Designing a nanobody against the RNA methyltransferase At5g10620

This site on the RNA methyltransferase At5g10620, from flowering plants, poses a mixed chemical problem. Hydrophobic side chains lie among charged and polar ones, so a binder must cover greasy surface without stranding charges away from water or a partner.

Target sequence: MIISLSFNPFNTKTPTHPGRKCKYSGQAVRALPLRILTVGRRRSRGVQLLVEEYKDKLKHYCTVDDIQIRSNPKNSCDVKAQVEREDMAVMQHIRSEDWVVMLDEHGSDIESKQMAELLGDAGETGSSRLLFCIGGPYGHGPQLRDRANVTIRLSSLVLNHQIALIVLLEQLYRAWTILKGQNYHH

Starting nanobody sequence: EVQLVESGGGVVQPGRSLRLSCAASGFTISSNAIHWVRQAPGKGLEWIGNINGYGFPVYNPSLKSLVTISRDDSTNTLYLQMNSLRAEDTAIYYCAKSRNPYLWFGRLGLLEYWGKGTLVTVSS

Here is the predicted structure of the unmutated complex.
């Protein structure tokens, strides 16, 4: 008995395609543009060089838009006010149709295979852009937390925010090589 | 056989909360992408969110402030907690299963198994 078939409430018959795996069976994966938002101090020269190297690797798969939002603490050092200002600045770079992944130390652990599934599925949604947010030293503000579609953690280890960016870029590159069935390249 | 049965609908006053349940049978809910979808009178389908086979809850951002999706693996049941309900939240609420257990996003055309739905009416 297949009750779910007889109870499709929209009177639509979903066609069943032959049992093919579209995203891992040689069919094209549609790449959404990626935006990466980081909040923090000026990147060290070494970090920026690595960022550019990974962006060059990623450009063969998708466009990557890298937005830096500077932390600018006032002398009075009100942490709440700083987080709120950073939060407002982050929100100016987010559009209503963005799929927003918030990176947070308390997020769900994500593995490389799961990151690949996320990227592949994004291409199947018709959405316009996939967006990753790395917060400043005091974490994300409430607007971004409310806006995020999903919250992830890249490592059980505590990562400096600039190192977290490099880890994210490495994982995005690896995810694309998984999706395309390519060997990972050093 | 795959079955999804929604419950917990009814008439509620504006500003109140309501929790819907989706009892699943014929498969293990913890290994699947299970979605909440709603349809207001005279409107199209609106995806609310899901929990996928990895256990990640994913939300439609236009509804995220209103809802929380959770599951109880021991009872094979998915929940939709709705808060601060408004008249515009009046709809039939469905749970649905994707063939792809790892689906991260709301893609209505991939939802193959649907429940009958439960009606929520927000009215004074």
């Amino acid at each position: 008995m297949i009750i779910s078939l007889s109870f499709n409430p929209f009177n639509t018959k979903t066609p069943t395609h032959p049992g093919r795996k579209c995203k891992y069976s040689g069919q094209a994966v549609r790449a959404l543009p990626l935006r990466i938002l980081t909040v923090g101090r000026r990147r060290s020269r070494g970090v920026q060089l690595l960022v550019e190297e990974y962006k060059d690797k990623l450009k063969h798969y998708c466009t990557v838009d890298d937005i830096q939002i500077r932390s600018n603490p006032k002398n009075s050092c009100d942490v709440k006010a700083q987080v709120e200002r950073e939060d407002m600045a982050v929100m100016q770079h987010i559009r209503s149709e963005d799929w927003v992944v918030m990176l947070d130390e308390h997020g769900s652990d994500i593995e490389s295979k799961q990151m690949a599934e996320l990227l592949g599925d994004a291409g199947e949604t018709g959405s316009s852009r996939l967006l990753f947010c790395i917060g400043g030293p005091y974490g994300h503000g409430p607007q971004l937390r409310d806006r995020a579609n999903v919250t992830i953690r890249l490592s059980s280890l505590v990562l400096n925010h600039q190192i977290a960016l490099i880890v994210l870029l490495e994982q995005l590159y690896r995810a694309w090589t998984i999706l395309k069935g390519q060997n990972y390249h050093h | 056989e795959v079955q999804l049965v929604e419950s917990g609908g009814g008439v509620v006053q504006p500003g109140r909360s309501l929790r819907l349940s989706c009892a699943a049978s014929g498969f293990t809910i913890s290994s699947n992408a299970i979605h909440w979808v709603r349809q207001a009178p005279g409107k199209g389908l609106e995806w609310i969110g899901n929990i996928n086979g990895y256990g990640f809850p994913v939300y439609n951002p236009s509804l995220k402030s209103l809802v929380t999706i959770s599951r109880d693996d021991s009872t094979n049941t998915l929940y939709l907690q709705m808060n601060s309900l408004r008249a515009e939240d009046t709809a039939i609420y469905y749970c649905a299963k994707s063939r792809n257990p790892y689906l991260w996003f709301g893609r209505l055309g991939l939802l193959e198994y649907w429940g009958k739905g439960t009606l929520v009416t927000v009215s004074s």

Residues are numbered sequentially along each chain, not by an antibody scheme. All structures and binding changes here are a model's predictions rather than observations. Each mutant is made from, and compared with, the current lead, which at first is the starting nanobody.

How is binding affected by Y54S in CDR2 together with R107N in CDR3?

Prediction: Negatively, by a wide margin. In the current lead, Y54 rests against target Q114 and E117, and R107 hydrogen-bonds to the backbone of target E124. The mutant has no reliable pose, perhaps because the shorter side chains cannot reach these helical residues.

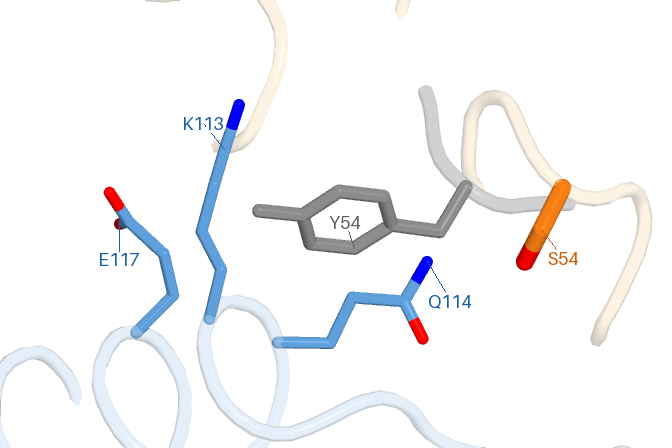
Y54S is overlaid on the earlier pose near target K113, Q114 and E117, with the old side chain gray, the new one orange and target residues blue. In every panel, a dashed line is a polar contact in that particular model; the discussion ignores those that don't recur across predictions.

Do Y59L in CDR2 and G109E in CDR3 compromise recognition of the target?

Prediction: Yes, recognition is compromised. Binder Y59 only grazes target N149 and binder G109 has no steady contact, yet the mutant cannot be placed with confidence. The contacts do not explain this loss.

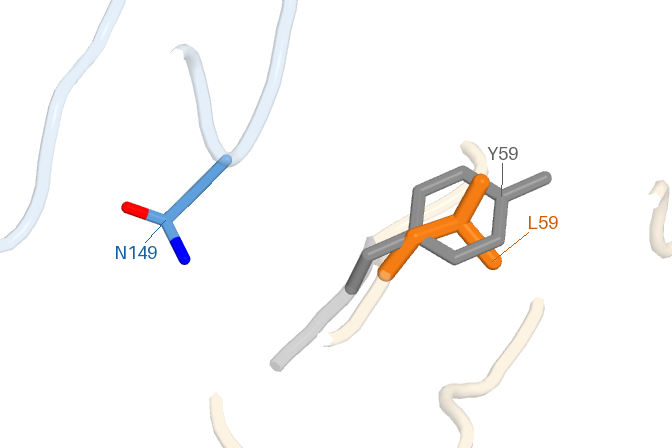
Y59L is shown beside target N149.

True or false: F56I and V58Q, both in CDR2, would boost the binder's affinity.

Prediction: False; modelled affinity falls sharply. Binder F56 lies against target S108, D109, I110 and I152, and V58 against target W99. No dependable pose remains. Isoleucine may cover less surface than the ring, and glutamine may be too polar for the tryptophan contact.

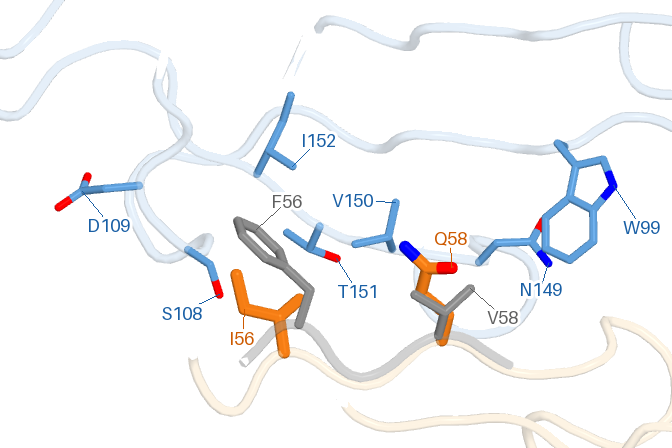
F56I and V58Q are overlaid on the earlier pose near target W99, S108, D109 and I152.

What do F56R and the CDR3 change Y113L do to binding?

Prediction: They weaken it greatly, leaving the pose uncertain. Binder Y113 has no steady contact to lose, whereas arginine at 56 would bring a charge to where the ring meets target I110 and I152. That mismatch is a likely cause, though it is not tested alone.

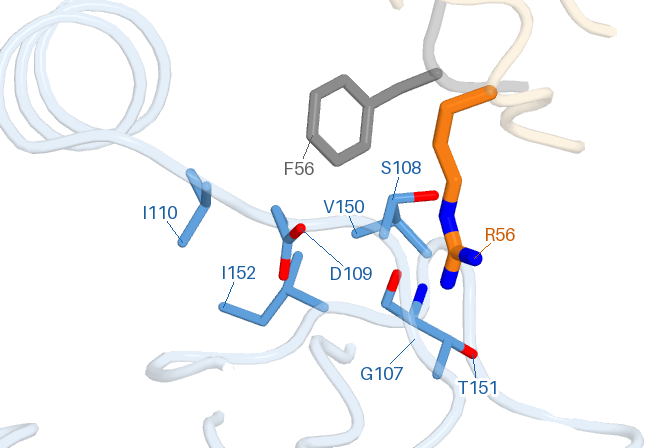
F56R is overlaid on the earlier pose near target S108, D109, I110 and I152.

Do the CDR3 changes W104Q and R107N compromise recognition?

Prediction: Yes, severely. Binder W104 spreads across target I110, Q114, E117, L118 and D121, while R107 bonds to the backbone of target E124. The model finds no convincing pose, plausibly because two smaller amides supply neither the ring's broad face nor arginine's reach.

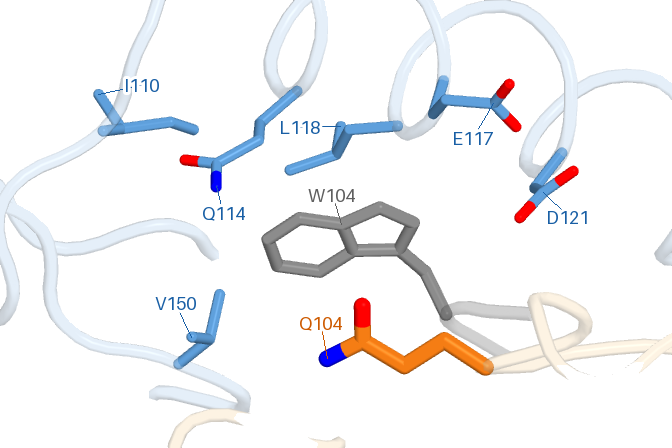
W104Q is overlaid on the earlier pose near target I110, Q114, E117, L118 and D121.

True or false: G53A in CDR2 and N100D in CDR3 would raise affinity.

Prediction: True, computed affinity rises greatly, and both changes enter the current lead. Binder N100 only brushes target K23 and D121, but D100 forms a salt bridge with K23, apparently worth the nearby like charge of D121. Binder A53 gains a backbone hydrogen bond to target H17, where glycine had no steady contact. The pose shifts, bringing binder Y54 and Y102 against H17 and letting Y54 hydrogen-bond to target R20. Engaging these loop residues probably helps, but neither change can take sole credit.

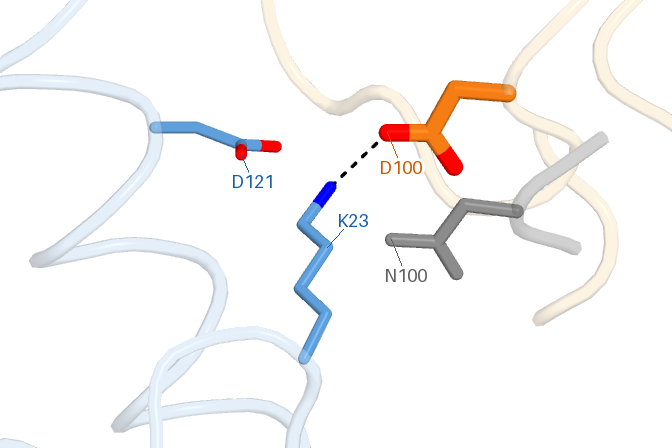
N100D is shown with target K23 and D121.

How does binding respond to P57V in CDR2 and F105K in CDR3?

Prediction: Very negatively. Binder P57 only skims the target, but F105 nestles against target W99, D121, A122 and T125. Lysine might seem a partner for D121, yet the mutant has no trustworthy pose, suggesting that nonpolar packing matters more here.

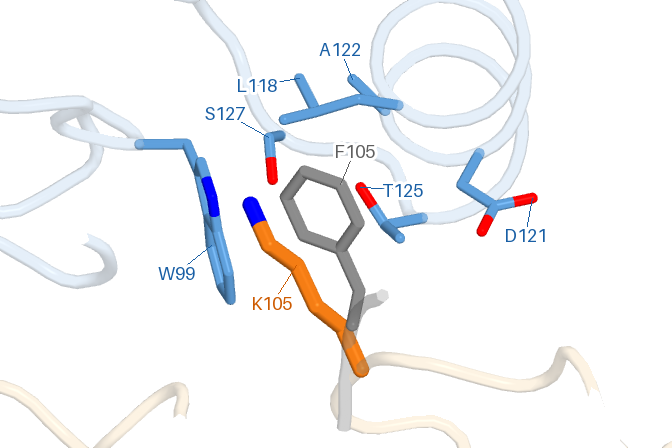
F105K is overlaid on the earlier pose near target W99, D121, A122 and T125.

Is recognition compromised by P57L and W104F?

Prediction: No, recognition improves, and both changes are carried forward. Binder F104 keeps the packing against target E117, L118 and D121 and the backbone hydrogen bond to D121, while giving up target I110 and Q114. Binder L57 stays marginal, and binder A53 and Y54 lose their contacts with target H17. The smaller ring may fit more comfortably, but the contacts alone do not explain the gain.

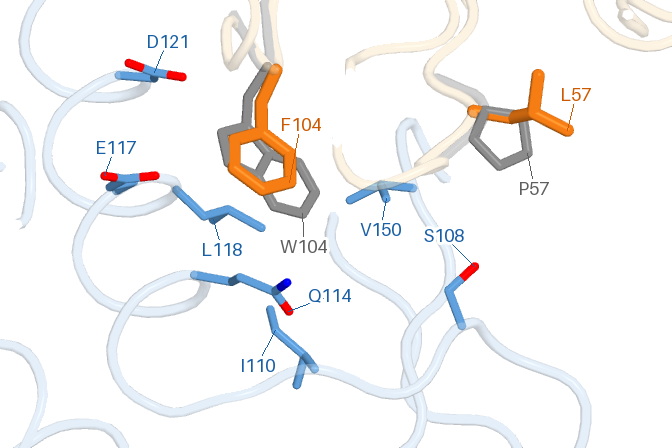
W104F and P57L are shown with target S108, E117, L118, D121 and V150.

True or false: V58L and D100T would strengthen binding.

Prediction: False; expected affinity drops steeply. Threonine at 100 loses the salt bridge to target K23. Leucine at 58 still touches target W99, but no longer N149 or V150. The pose shifts, and binder Y54 loses its hydrogen bond to target R20. The missing charge pair is a plausible cause, though the bulkier leucine may contribute.

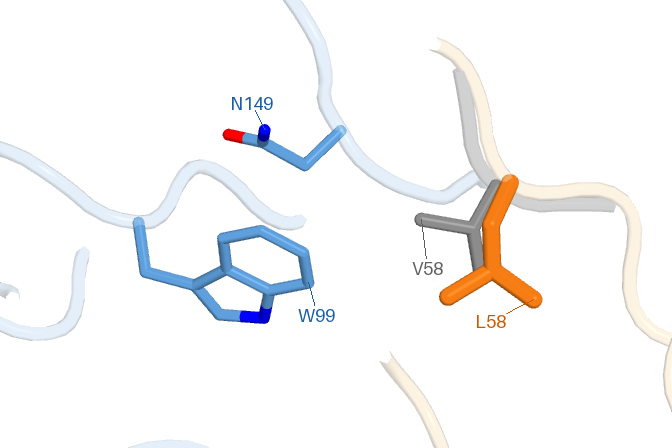
V58L is shown near target W99 and N149, with the old binder overlaid on the new pose.

How is binding affected by Y54L and the CDR3 change Y102M?

Prediction: It suffers badly, and no clear pose emerges. In the current lead, Y54 hydrogen-bonds to target R20 and E117, and Y102 leans on R20. Both replacements are hydrophobic but lack the ring and hydroxyl that probably suit tyrosine to this charged surface.

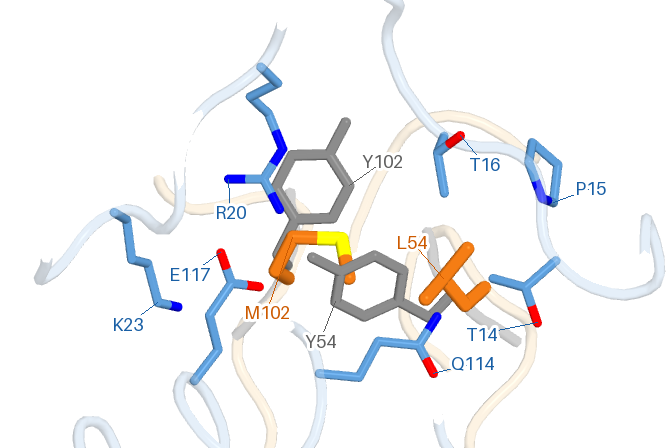
Y54L and Y102M are overlaid on the earlier pose near target R20, K23, Q114 and E117.

Do F56Q and Y59G impair recognition of the target?

Prediction: Yes, heavily, and the pose becomes unreliable. Glutamine puts a polar amide where F56 meets target I110 and I152. Binder Y59 now hydrogen-bonds to target N149 through its backbone. Glycine could do likewise in principle, but its flexibility may loosen that segment.

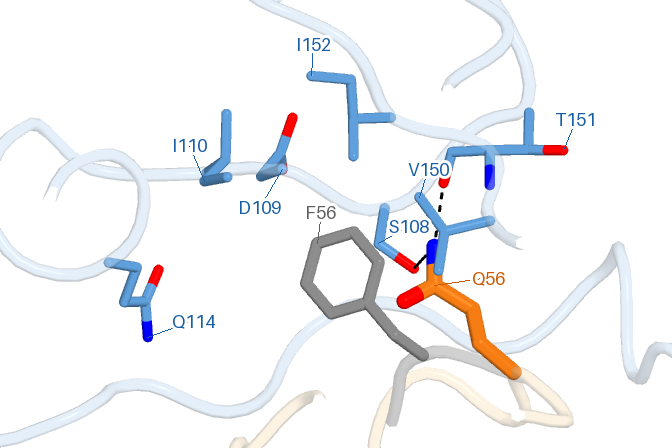
F56Q is shown with target S108, I110, Q114 and I152.

True or false: I34M in CDR1 and F105L would increase affinity.

Prediction: True, modelled affinity goes up, and this mutant becomes the current lead. Leucine at 105 keeps target D121 and T125 but loses W99 and A122. Binder F56 gains target D109, while V58 leaves target W99. Neither residue at binder position 34 has a steady contact, so the contacts offer no clear explanation; methionine may act indirectly.

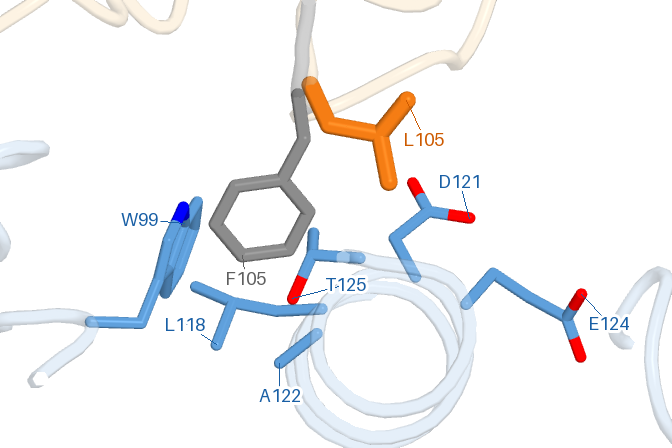
F105L is shown with target W99, D121, A122 and T125.

What happens to binding with F56S and Y102A?

Prediction: It weakens drastically. Binder F56 covers target S108, D109, I110 and I152, while Y102 touches target H17 and R20 and hydrogen-bonds to H17. The mutant cannot be reliably positioned, probably because such small side chains leave both patches uncovered.

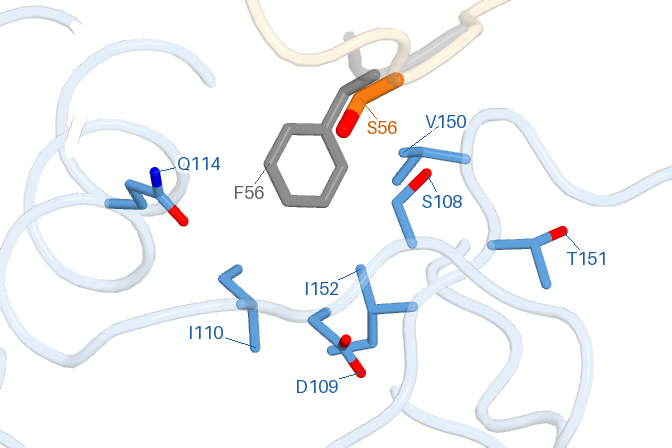
F56S is overlaid on the earlier pose near target S108, D109, I110 and I152.

Do the CDR3 changes L105F and L111F compromise recognition?

Prediction: No, recognition improves, and both are kept. The restored F105 regains target W99 and A122 and also reaches L118. Binder F104 adds target Q114, and R107 adds target T125. Fuller packing along the helix may explain the gain, although binder position 111, without steady contact before or after, could help by shaping the loop.

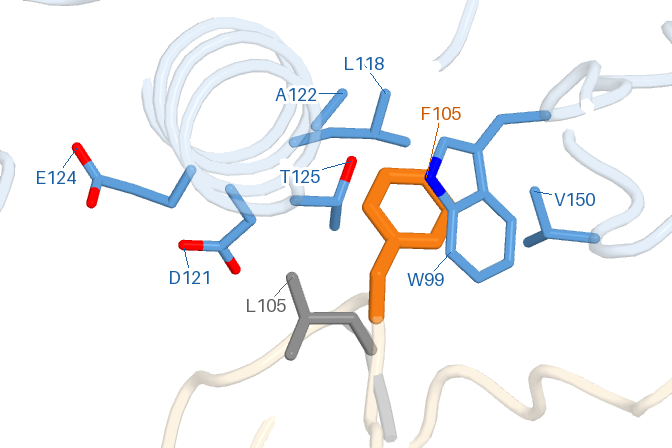
L105F is shown with target W99, L118, D121, A122 and T125.

True or false: Y54H and Y59N would boost affinity for the target.

Prediction: False; computed affinity goes far down. Histidine at 54 hydrogen-bonds to target Q114 but loses tyrosine's links to target H17, R20 and E117. The pose shifts, and binder V58, P61 and D100 lose packing contacts. Since N59 preserves the backbone bonds to target N149, the shorter reach at 54 seems the likelier cause.

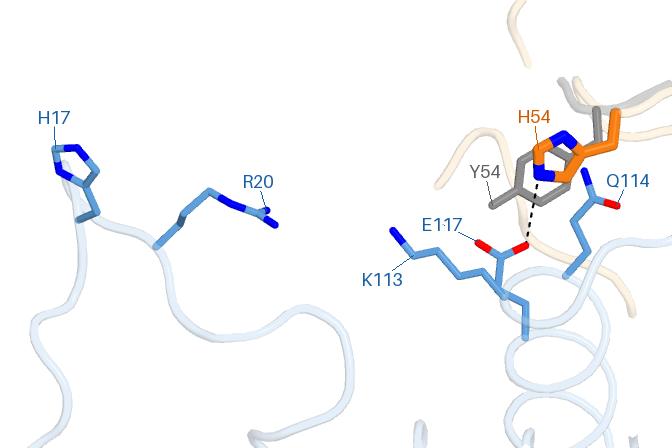
Y54H is shown with target H17, R20, Q114 and E117.

How is binding affected by Y59Q and F104L?

Prediction: Very negatively, with no credible pose. Binder F104 lies along target Q114, E117, L118 and D121, and leucine may be a poor substitute for its flat face. Glutamine at 59 could also unsettle the backbone pairing with target N149.

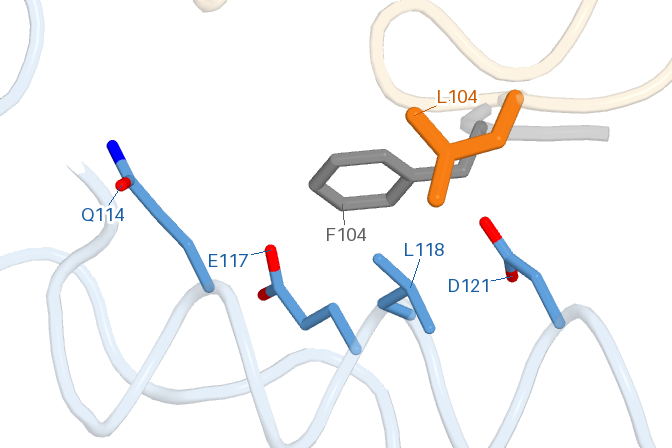
F104L is overlaid on the earlier pose near target Q114, E117, L118 and D121.

The best design overall carries I34M, G53A, P57L, N100D, W104F and L111F, with F105 restored. Its modelled interface is confident, and it is predicted to bind far better than the starting nanobody.

Final sequence: EVQLVESGGGVVQPGRSLRLSCAASGFTISSNAMHWVRQAPGKGLEWIGNINAYGFLVYNPSLKSLVTISRDDSTNTLYLQMNSLRAEDTAIYYCAKSRDPYLFFGRLGLFEYWGKGTLVTVSS

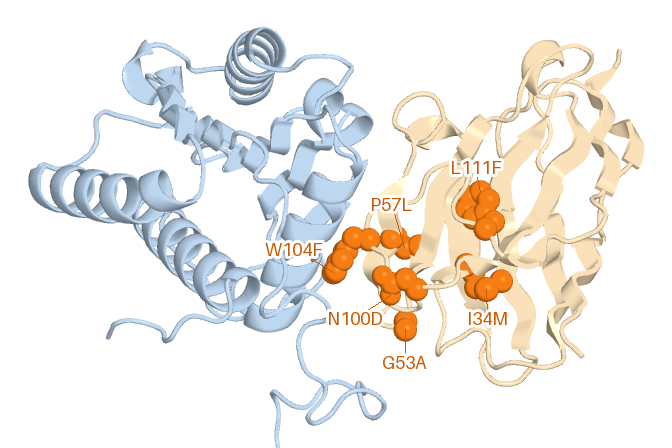
The final complex shows the target in pale blue and the binder in pale orange, with side chains that differ from the start as orange spheres.

The predictions favor aromatic packing bordered by specific polar bonds, though paired changes make each preference an inference. In CDR2, they favor phenylalanine at 56 against target I110 and I152, and tyrosine at 54 to hydrogen-bond with target R20 and E117. A compact valine at 58 and the backbone of Y59 meet target N149. In CDR3, they favor phenylalanines at 104 and 105 along the target helix, aspartate at 100 opposite target K23, and tyrosine at 102 beside target R20. Binder R107 and framework K64 supply long side chains that bond to the target's backbone.

The predictions disfavor small, polar, charged or aliphatic replacements at binder position 56, shorter side chains at 54 or 107, and larger ones at 58. They also argue against replacing Y59 or Y102, removing the charge at 100, or losing the ring at 104. At 105, leucine appears tolerable, whereas lysine is best avoided.